# Fitting a helical minibinder to a bacterial single-stranded DNA-binding protein

A binder lying across exposed β-strands has to cover greasy side chains without stranding the charged and polar groups between them. The site on this bacterial single-stranded DNA-binding protein posed that problem, mixing tryptophan, valine and leucine with arginines, acids and small polar residues.

Target sequence: MNLNKAMIIGNVTRDPDSRTTSGGQTVALFSVATNRAWTDPSGAKKEQVEFHSVVAWRKLAEIVSQYVKKGAKIFVEGRLQTRSWDDPSGQKKYRTEIVAENIIMLDRKPAADKVSEEAPAPQEAPAAAEPEINVEDIPF

Starting binder, 67 residues: GDEDEAFEAMLRFFASIAEDLAEEGISSEDKLEIMAFYAEFYKDEFEVDDEDLERLKEIAKEFLEES

The predicted pose of the binder on its target:
Amino acid sequence: MNLNKAMIIGNVTRDPDSRTTSGGQTVALFSVATNRAWTDPSGAKKEQVEFHSVVAWRKLAEIVSQYVKKGAKIFVEGRLQTRSWDDPSGQKKYRTEIVAENIIMLDRKPAADKVSEEAPAPQEAPAAAEPEINVEDIPF
Amino acid sequence: GDEDEAFEAMLRFFASIAEDLAEEGISSEDKLEIMAFYAEFYKDEFEVDDEDLERLKEIAKEFLEES
């Protein structure tokens, strides 16, 4: 028995690209940014951003093309798929994508969560998007 | 040359995509369209221009027809 599962929550970095083929297959490609923010022992604020390539197929891709825009906060769950090839210098290159199996849009209209409603698209450093409801947040 | 090596690297990347699409049960015609879509999405990362992109699409078509 094996398990191949990835789960991320983050912000879409630009409007997704999507295509529907002549045969009716829909595919969407997009990138999701995840942020880590912490304070190190010296009191300095640190931030780290990871970018994840995501591919969605069929109905999920249709949902992405209709509803997901730059800056959208989403949950993506899927499997990892890694490709490898040799570049011209003989070096082996790798590319990993998350093949989406479930996508949940997390953008809601919170009454007073954050200020800007019209441009809720933090592209690079959305560290300020820390949820203040952390205390009561809670699904724990 | 250098251009030929970069172009060949991109061909190998696309061959891997074609294999994945076969596992998903996607038709040969849809494979070509999806590979073209992937090529557009990744062209800057591979540093290919629009002419090389079109060559890639033609070669992918021939490659899929050799099955």

The binder met the site mainly with its first two helices. Each design was compared with the parent, meaning the best design up to that point. All structures and outcomes here came from computational prediction and evaluation of the interface, and none was measured.

## 1. F37L

Binder Phe37, in helix 2, lay across target Asp17, Ser18, Arg19, Val27, Ala28 and Leu29. Changing it to leucine gave a predicted gain, and this design became the parent.

Leu37 kept most of that footprint but no longer reached target Arg19 or Ala28. Binder Phe41 traded target Asp17 for Phe30, and binder Tyr38 lost its hydrogen bond to target Glu97. The smaller side chain may have let the helix settle more comfortably against the strands.

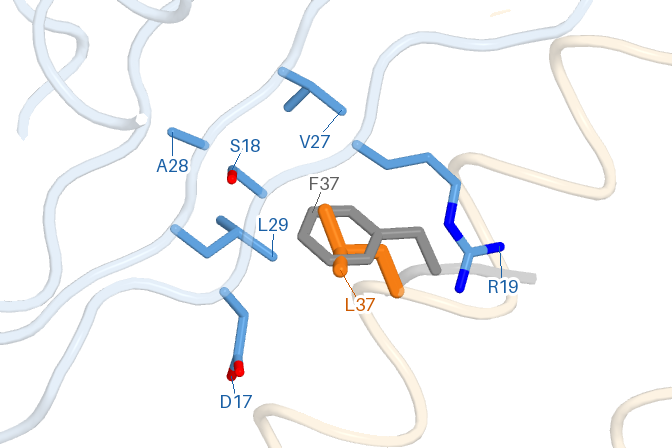
F37L near target Asp17, Arg19, Val27 and Leu29, with the old side chain gray, the new one orange and target residues blue. The close-ups each come from a single predicted structure, whose polar contacts are dashed; a bond that most other predictions lack is treated as absent in the text.

## 2. F13Y

In helix 1, binder Phe13 packed against target Arg83, Trp85 and Arg95. Tyrosine left the prediction essentially unchanged and was not adopted.

The ring kept the same partners, and binder Tyr38 regained its bond to target Glu97. The added hydroxyl seemed to be tolerated without finding a partner.

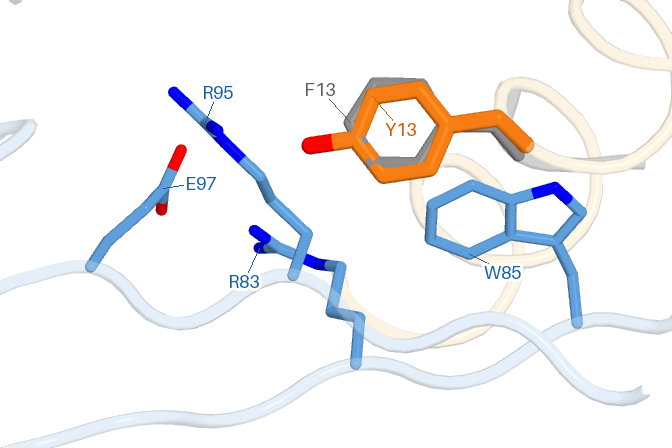
F13Y beside target Arg83, Trp85, Arg95 and Glu97.

## 3. D30Q

Binder Asp30, early in helix 2, nestled against target Thr21 and Gly23, hydrogen-bonding to the threonine and to the glycine backbone. Glutamine caused a large predicted loss.

No reliable binding arrangement emerged. A short carboxylate probably suited this tight turn, whereas glutamine was both longer and uncharged.

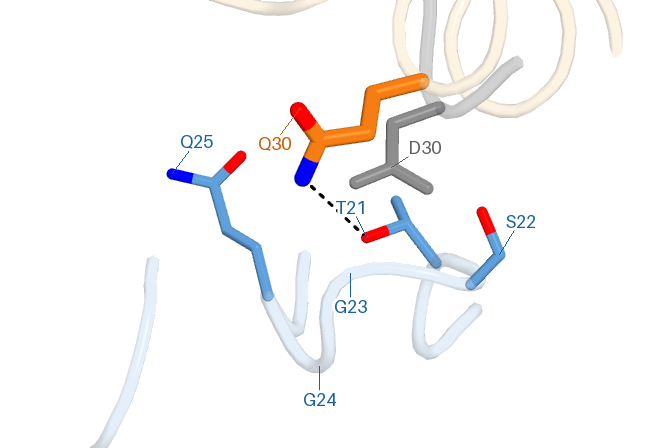
D30Q at the target turn running from Thr21 to Gln25.

## 4. D30N/F41Y

This design altered binder Asp30, at the same turn, and Phe41, which rested on target Leu29 and Phe30. The predicted loss was large, and the complex could not be modelled with confidence.

Asparagine is about the size of aspartate, so charge may have mattered at position 30. The simultaneous change to Tyr41 left that inference open.

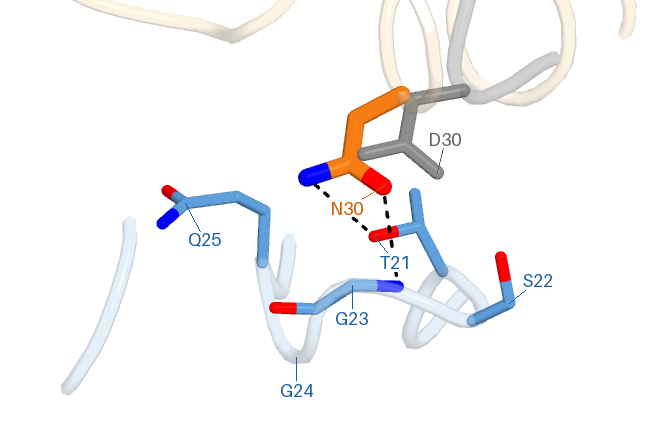
D30N among target Thr21, Ser22, Gly23 and Gln25.

## 5. E5N

Binder Glu5, near the start of helix 1, touched target Pro88. Asparagine made no appreciable difference to the prediction, so the parent stayed.

Asn5 touched the same proline, suggesting that this contact needed no negative charge.

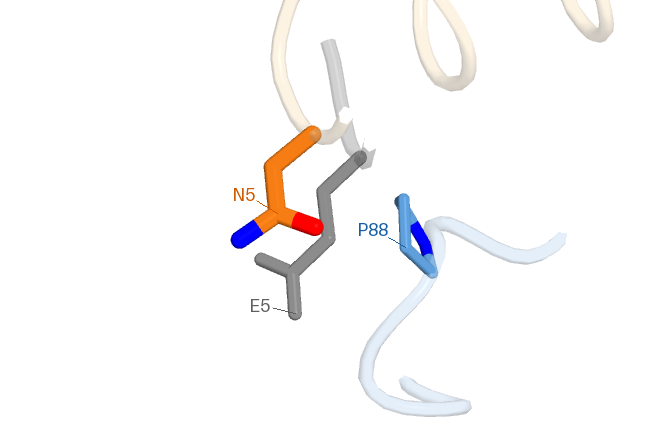
E5N next to target Pro88.

## 6. Y38F

Binder Tyr38, in helix 2, packed on target Leu29. Removing its hydroxyl produced a large predicted loss, with no dependable placement of the binder.

The parent's contacts did not explain this. The hydroxyl had bonded to target Glu97 in some earlier models, however, so it may have helped satisfy that carboxylate.

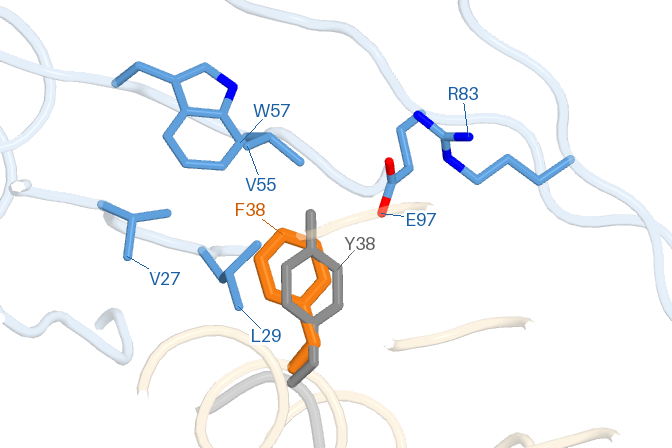
Y38F with target Leu29, Val55, Arg83 and Glu97.

## 7. E5Y/M35L

Binder Glu5 lay against target Pro88, while Met35 in helix 2 had no consistent target contact. Together the substitutions yielded a predicted gain, and both were carried forward.

Tyr5 kept the proline contact and hydrogen-bonded to target Asp87, while Leu35 stayed clear of the target. Binder Ala9 gained contact with Pro88 and Tyr38 bonded to target Glu97 again, although binder Phe13 left target Arg83. Tyrosine's reach offered a plausible explanation, but an effect of Leu35 within the binder could not be excluded.

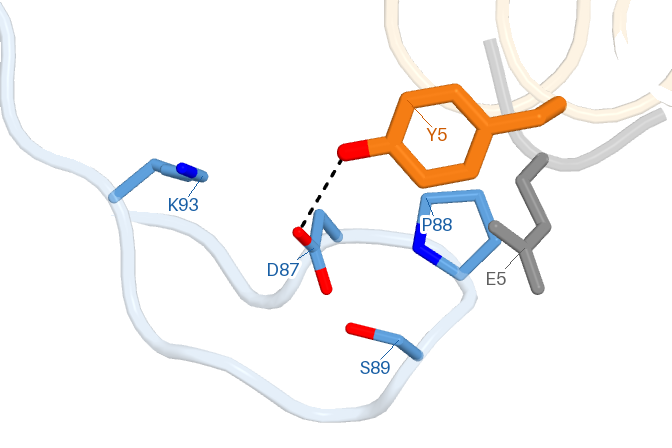
E5Y by target Asp87, Pro88, Ser89 and Lys93.

## 8. D44V

Binder Asp44, late in helix 2, only grazed target Arg14. Valine led to a predicted loss.

Val44 made no lasting contact. The acid may have attracted the arginine even at a distance, and β-branched valine is also a relatively poor helix former.

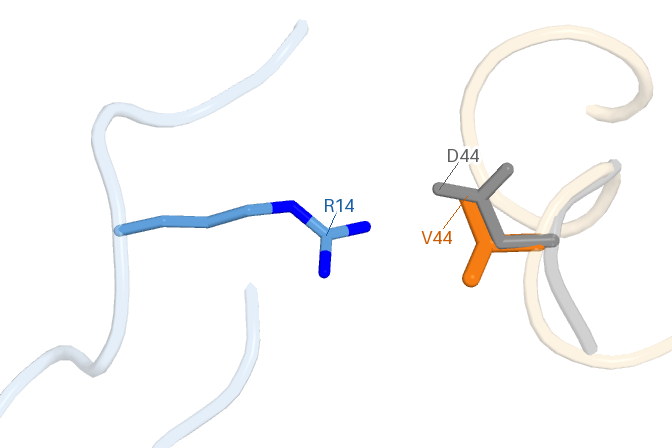
D44V near target Arg14.

## 9. I17V/I34S/L37V/Y38K

Binder Ile17 contacted target Arg83, and Ile34 contacted target Trp57. Binder Leu37 covered target Asp17 to Arg19, Val27 and Leu29, while Tyr38 met target Leu29 and Glu97. Replacing them together brought a large predicted loss and left the binder's position uncertain.

The design trimmed hydrophobic surface and put a charge where a ring had been. Poorer packing was a likely cause, though no single substitution could be blamed.

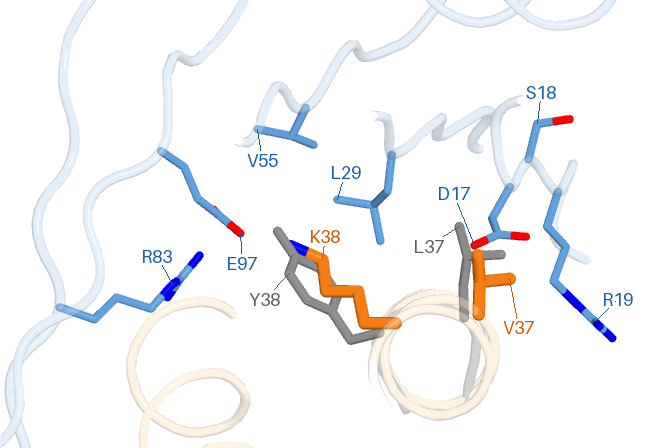
L37V and Y38K overlaid on the parent's pose, near target Asp17, Arg19, Leu29 and Glu97.

## 10. F13L/F46Q

Binder Phe13 and Phe46 both packed on target Trp85, and Phe13 also met target Arg95. A large predicted loss followed their replacement.

No convincing complex was obtained. Aromatic rings pack well against tryptophan and arginine, and removing both probably undermined this patch, although their separate shares were unknown.

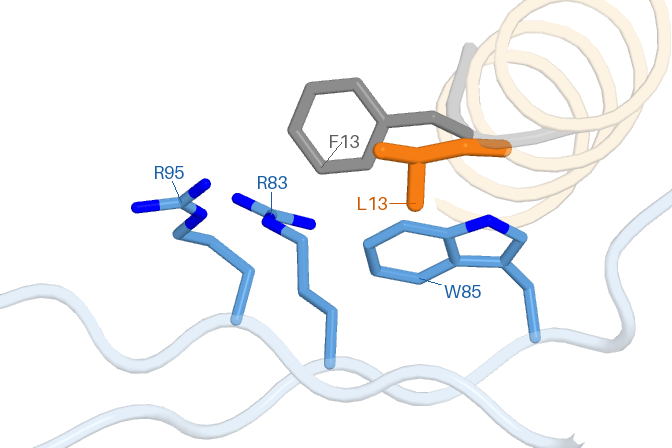
F13L superimposed on the parent's pose, with target Arg83, Trp85 and Arg95.

## 11. R12E/D30S

Binder Arg12, in helix 1, lay along target Trp85, Asp87 and Pro88 and bonded to the backbone of Asp86. Binder Asp30 held target Thr21 and Gly23. The pair of substitutions gave a large predicted loss, without a trustworthy model of binding.

Glu12 would have brought negative charge to an acidic loop, and Ser30 lacked the carboxylate at the turn. Either could have been responsible.

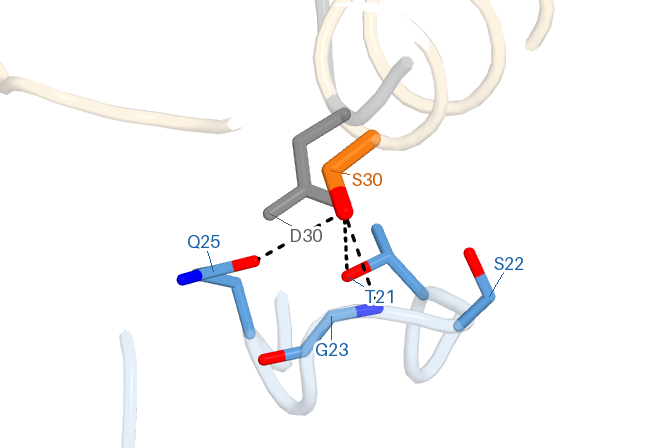
D30S beside target Thr21, Ser22, Gly23 and Gln25.

## 12. I17Q/I34Y

Binder Ile17 and Ile34 rested on target Arg83 and Trp57, respectively. Here the outcome was a large predicted loss, and the binder found no well-defined position.

Glutamine added polarity and tyrosine added bulk. Together with design 9, this suggested a preference for medium-sized aliphatic groups, though neither position was tested alone.

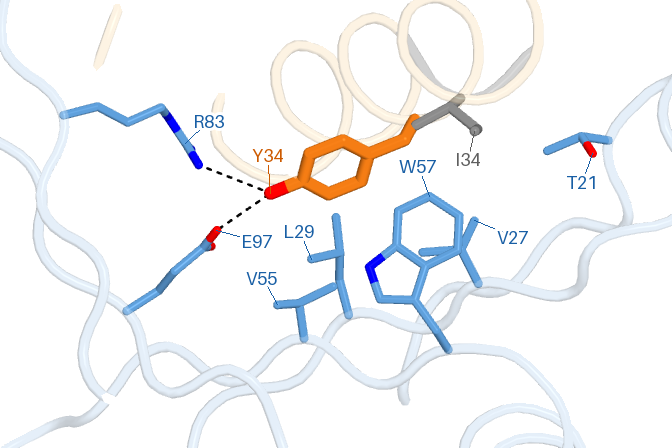
I34Y among target Thr21, Val27, Val55 and Trp57.

## 13. A9N

Binder Ala9, in helix 1, touched target Pro88. Asparagine delivered a large predicted gain, making this the new parent.

Asn9 retained the proline contact and added a hydrogen bond to target Trp85. As the only substitution, it earned the credit, probably because its short amide reached a polar partner that a methyl group could not use.

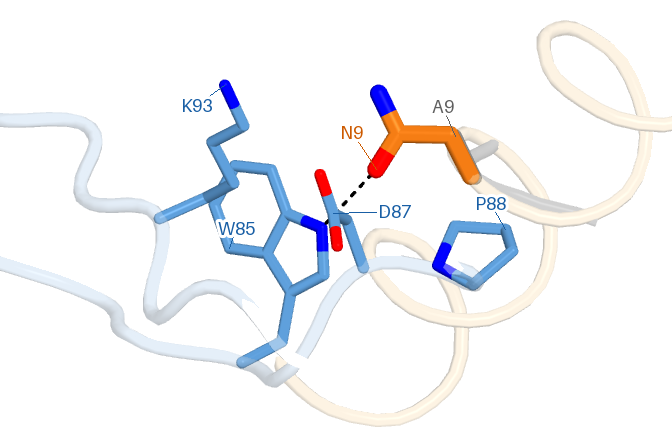
A9N near target Trp85, Asp87 and Pro88.

## 14. D20P/E40I

Binder Asp20, in helix 1, formed a salt bridge with target Arg83, while Glu40 in helix 2 brushed target Arg14 and Asp17. The design registered a predicted loss.

Pro20 scarcely reached Arg83, and Ile40 only skimmed Asp17. Binder Ser16 gained a backbone hydrogen bond to Arg83, but binder Ile34 left target Thr21. The missing salt bridge and proline's strain on a helix were plausible causes, inseparable here from the effect of Ile40.

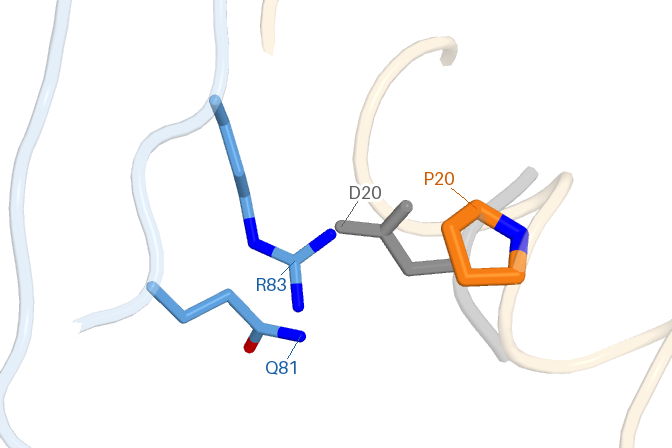
D20P with target Gln81 and Arg83.

## 15. E45D

Binder Glu45, at the far end of helix 2, paired with target Arg95. Shortening it to aspartate was neutral in the prediction, and the parent was retained.

The salt bridge survived, presumably because the flexible arginine could meet either acid.

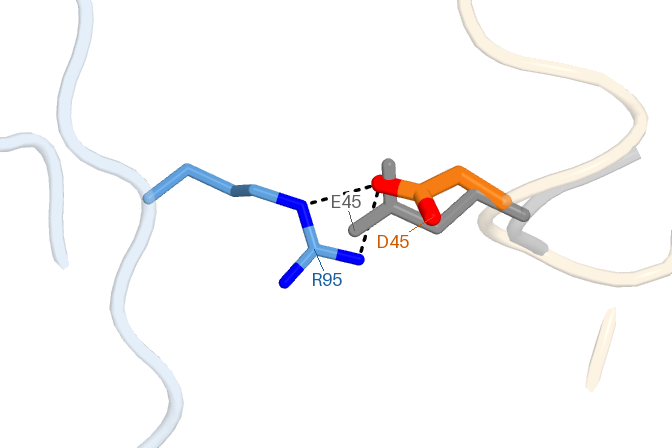
E45D opposite target Arg95.

## 16. D20F

Binder Asp20, the salt-bridge partner of target Arg83, was now changed alone. Phenylalanine incurred a large predicted loss.

Phe20 packed against target Trp57, Gln81 and Arg83, so it touched more of the surface. That extra packing apparently could not make up for removing the arginine's countercharge.

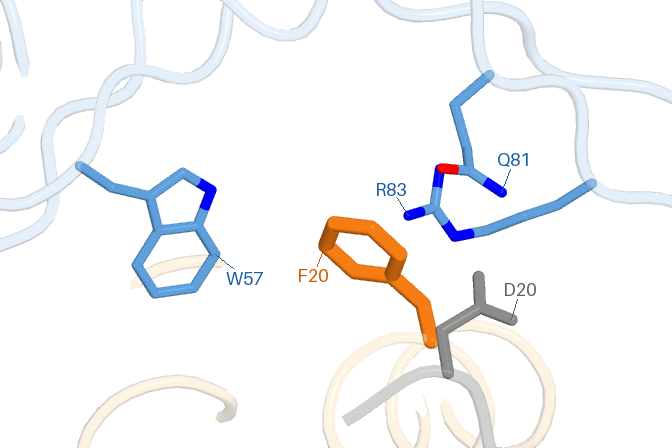
D20F against target Trp57, Gln81 and Arg83.

## 17. F13L/D20S/F41Y/E45R

Binder Phe13 packed on target Trp85 and Arg95, while binder Asp20 and Glu45 paired with target Arg83 and Arg95. Binder Phe41 contacted target Leu29, Phe30 and Arg14, with a backbone hydrogen bond to the last. The combination resulted in a large predicted loss.

Leu13 kept only Trp85, Ser20 offered Arg83 just a hydrogen bond, and Arg45 turned to the target's terminal Phe140. Tyr41 added hydrogen bonds to target Ser53 and the Phe30 backbone, but binder Tyr42 lost its bonds to target Ser53 and Glu97. The broken salt bridges probably contributed, though no substitution was isolated.

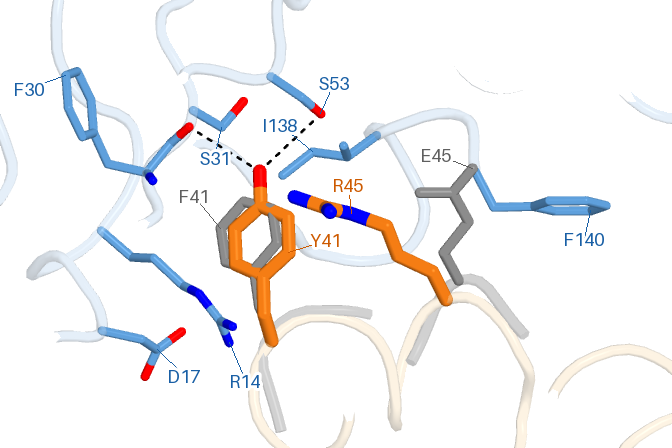
F41Y and E45R with target Arg14, Phe30, Ser53 and Phe140.

## 18. D30L/E40F

Binder Asp30 bonded to target Thr21 and Gly23, and binder Glu40 made only glancing contact with target Arg14 and Asp17. Making both hydrophobic meant a large predicted loss, with no credible binding geometry.

Leucine's side chain cannot accept hydrogen bonds from the turn. The result fitted every other replacement of Asp30, although Phe40 may also have contributed.

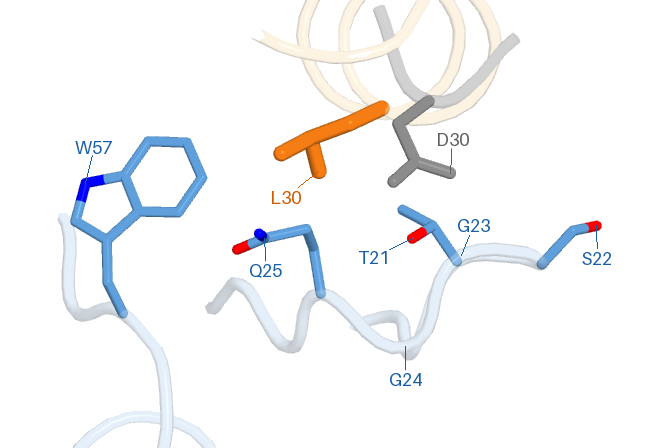
D30L placed on the parent's pose, beside target Thr21 through Gln25 and Trp57.

## 19. E8M/F13Y/S16L/E45D

In helix 1, binder Glu8 touched target Pro88, Phe13 packed on target Trp85 and Arg95, and Ser16 lightly met target Arg83 and Ser84. Binder Glu45 paired with Arg95. These substitutions produced a predicted gain, and all were kept.

Met8 and Asp45 preserved the earlier contacts. Tyr13 added packing on Arg83 and hydrogen bonds to it and target Glu97, while Leu16 packed on Arg83 and Trp85. Binder Arg12 left Pro88, and binder Tyr42 lost its bond to target Ser53. F13Y and E45D had each been neutral in earlier parents, so the gain may have come from Leu16, Met8 or cooperation among the substitutions.

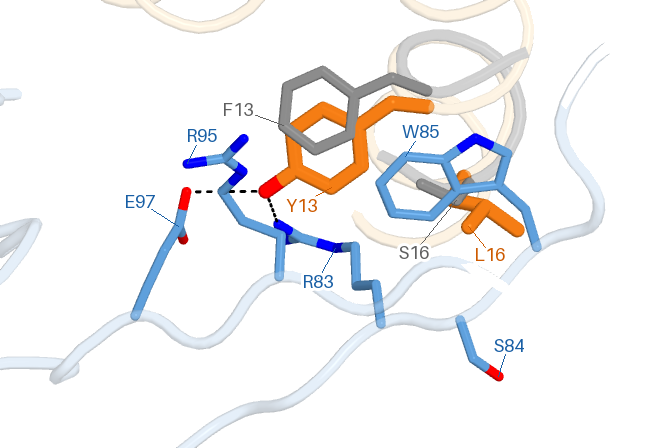
F13Y and S16L near target Arg83, Trp85, Arg95 and Glu97.

## What the predictions favored

Design 19 was the best overall, with a confidently modelled interface and a large predicted gain over the start. It carried E5Y/E8M/A9N/F13Y/S16L/M35L/F37L/E45D.

Final binder: GDEDYAFMNMLRYFALIAEDLAEEGISSEDKLEILALYAEFYKDDFEVDDEDLERLKEIAKEFLEES

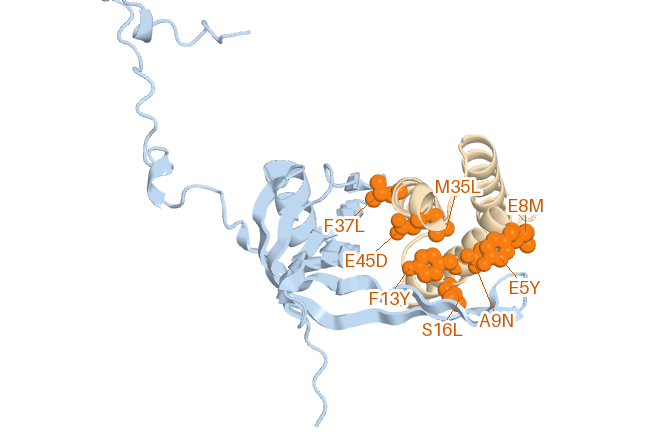
The final complex, with the target pale blue, the binder pale orange and side chains that differ from the start as orange spheres.

Along helix 1, the predictions favored packing combined with well-placed hydrogen bonds. Binder Asn9, the clearest single improvement, bonded to target Trp85, and binder Tyr5 and Arg12 engaged the target's Asp86 to Pro88 segment. Aromatic residues at binder positions 13 and 46, with leucine at 16, covered Trp85 and the neighboring arginines, although these preferences rested largely on combined substitutions.

Along helix 2, the models favored leucine over phenylalanine at binder position 37 and tyrosine over phenylalanine at 38, both against target Leu29. Binder Ile34 covered target Trp57, Phe41 lay on target Leu29 and Phe30, and Tyr42 bonded to target Glu97.

Acids completed the predicted interface: binder Asp30 at the target's Thr21 to Gly23 turn, Asp20 against target Arg83, Asp44 against target Arg14, and either acid at binder position 45 against target Arg95. The predictions argued against replacing Asp30, trading Asp20 or Asp44 for hydrophobic groups, removing the Tyr38 hydroxyl, or stripping several packing residues at once.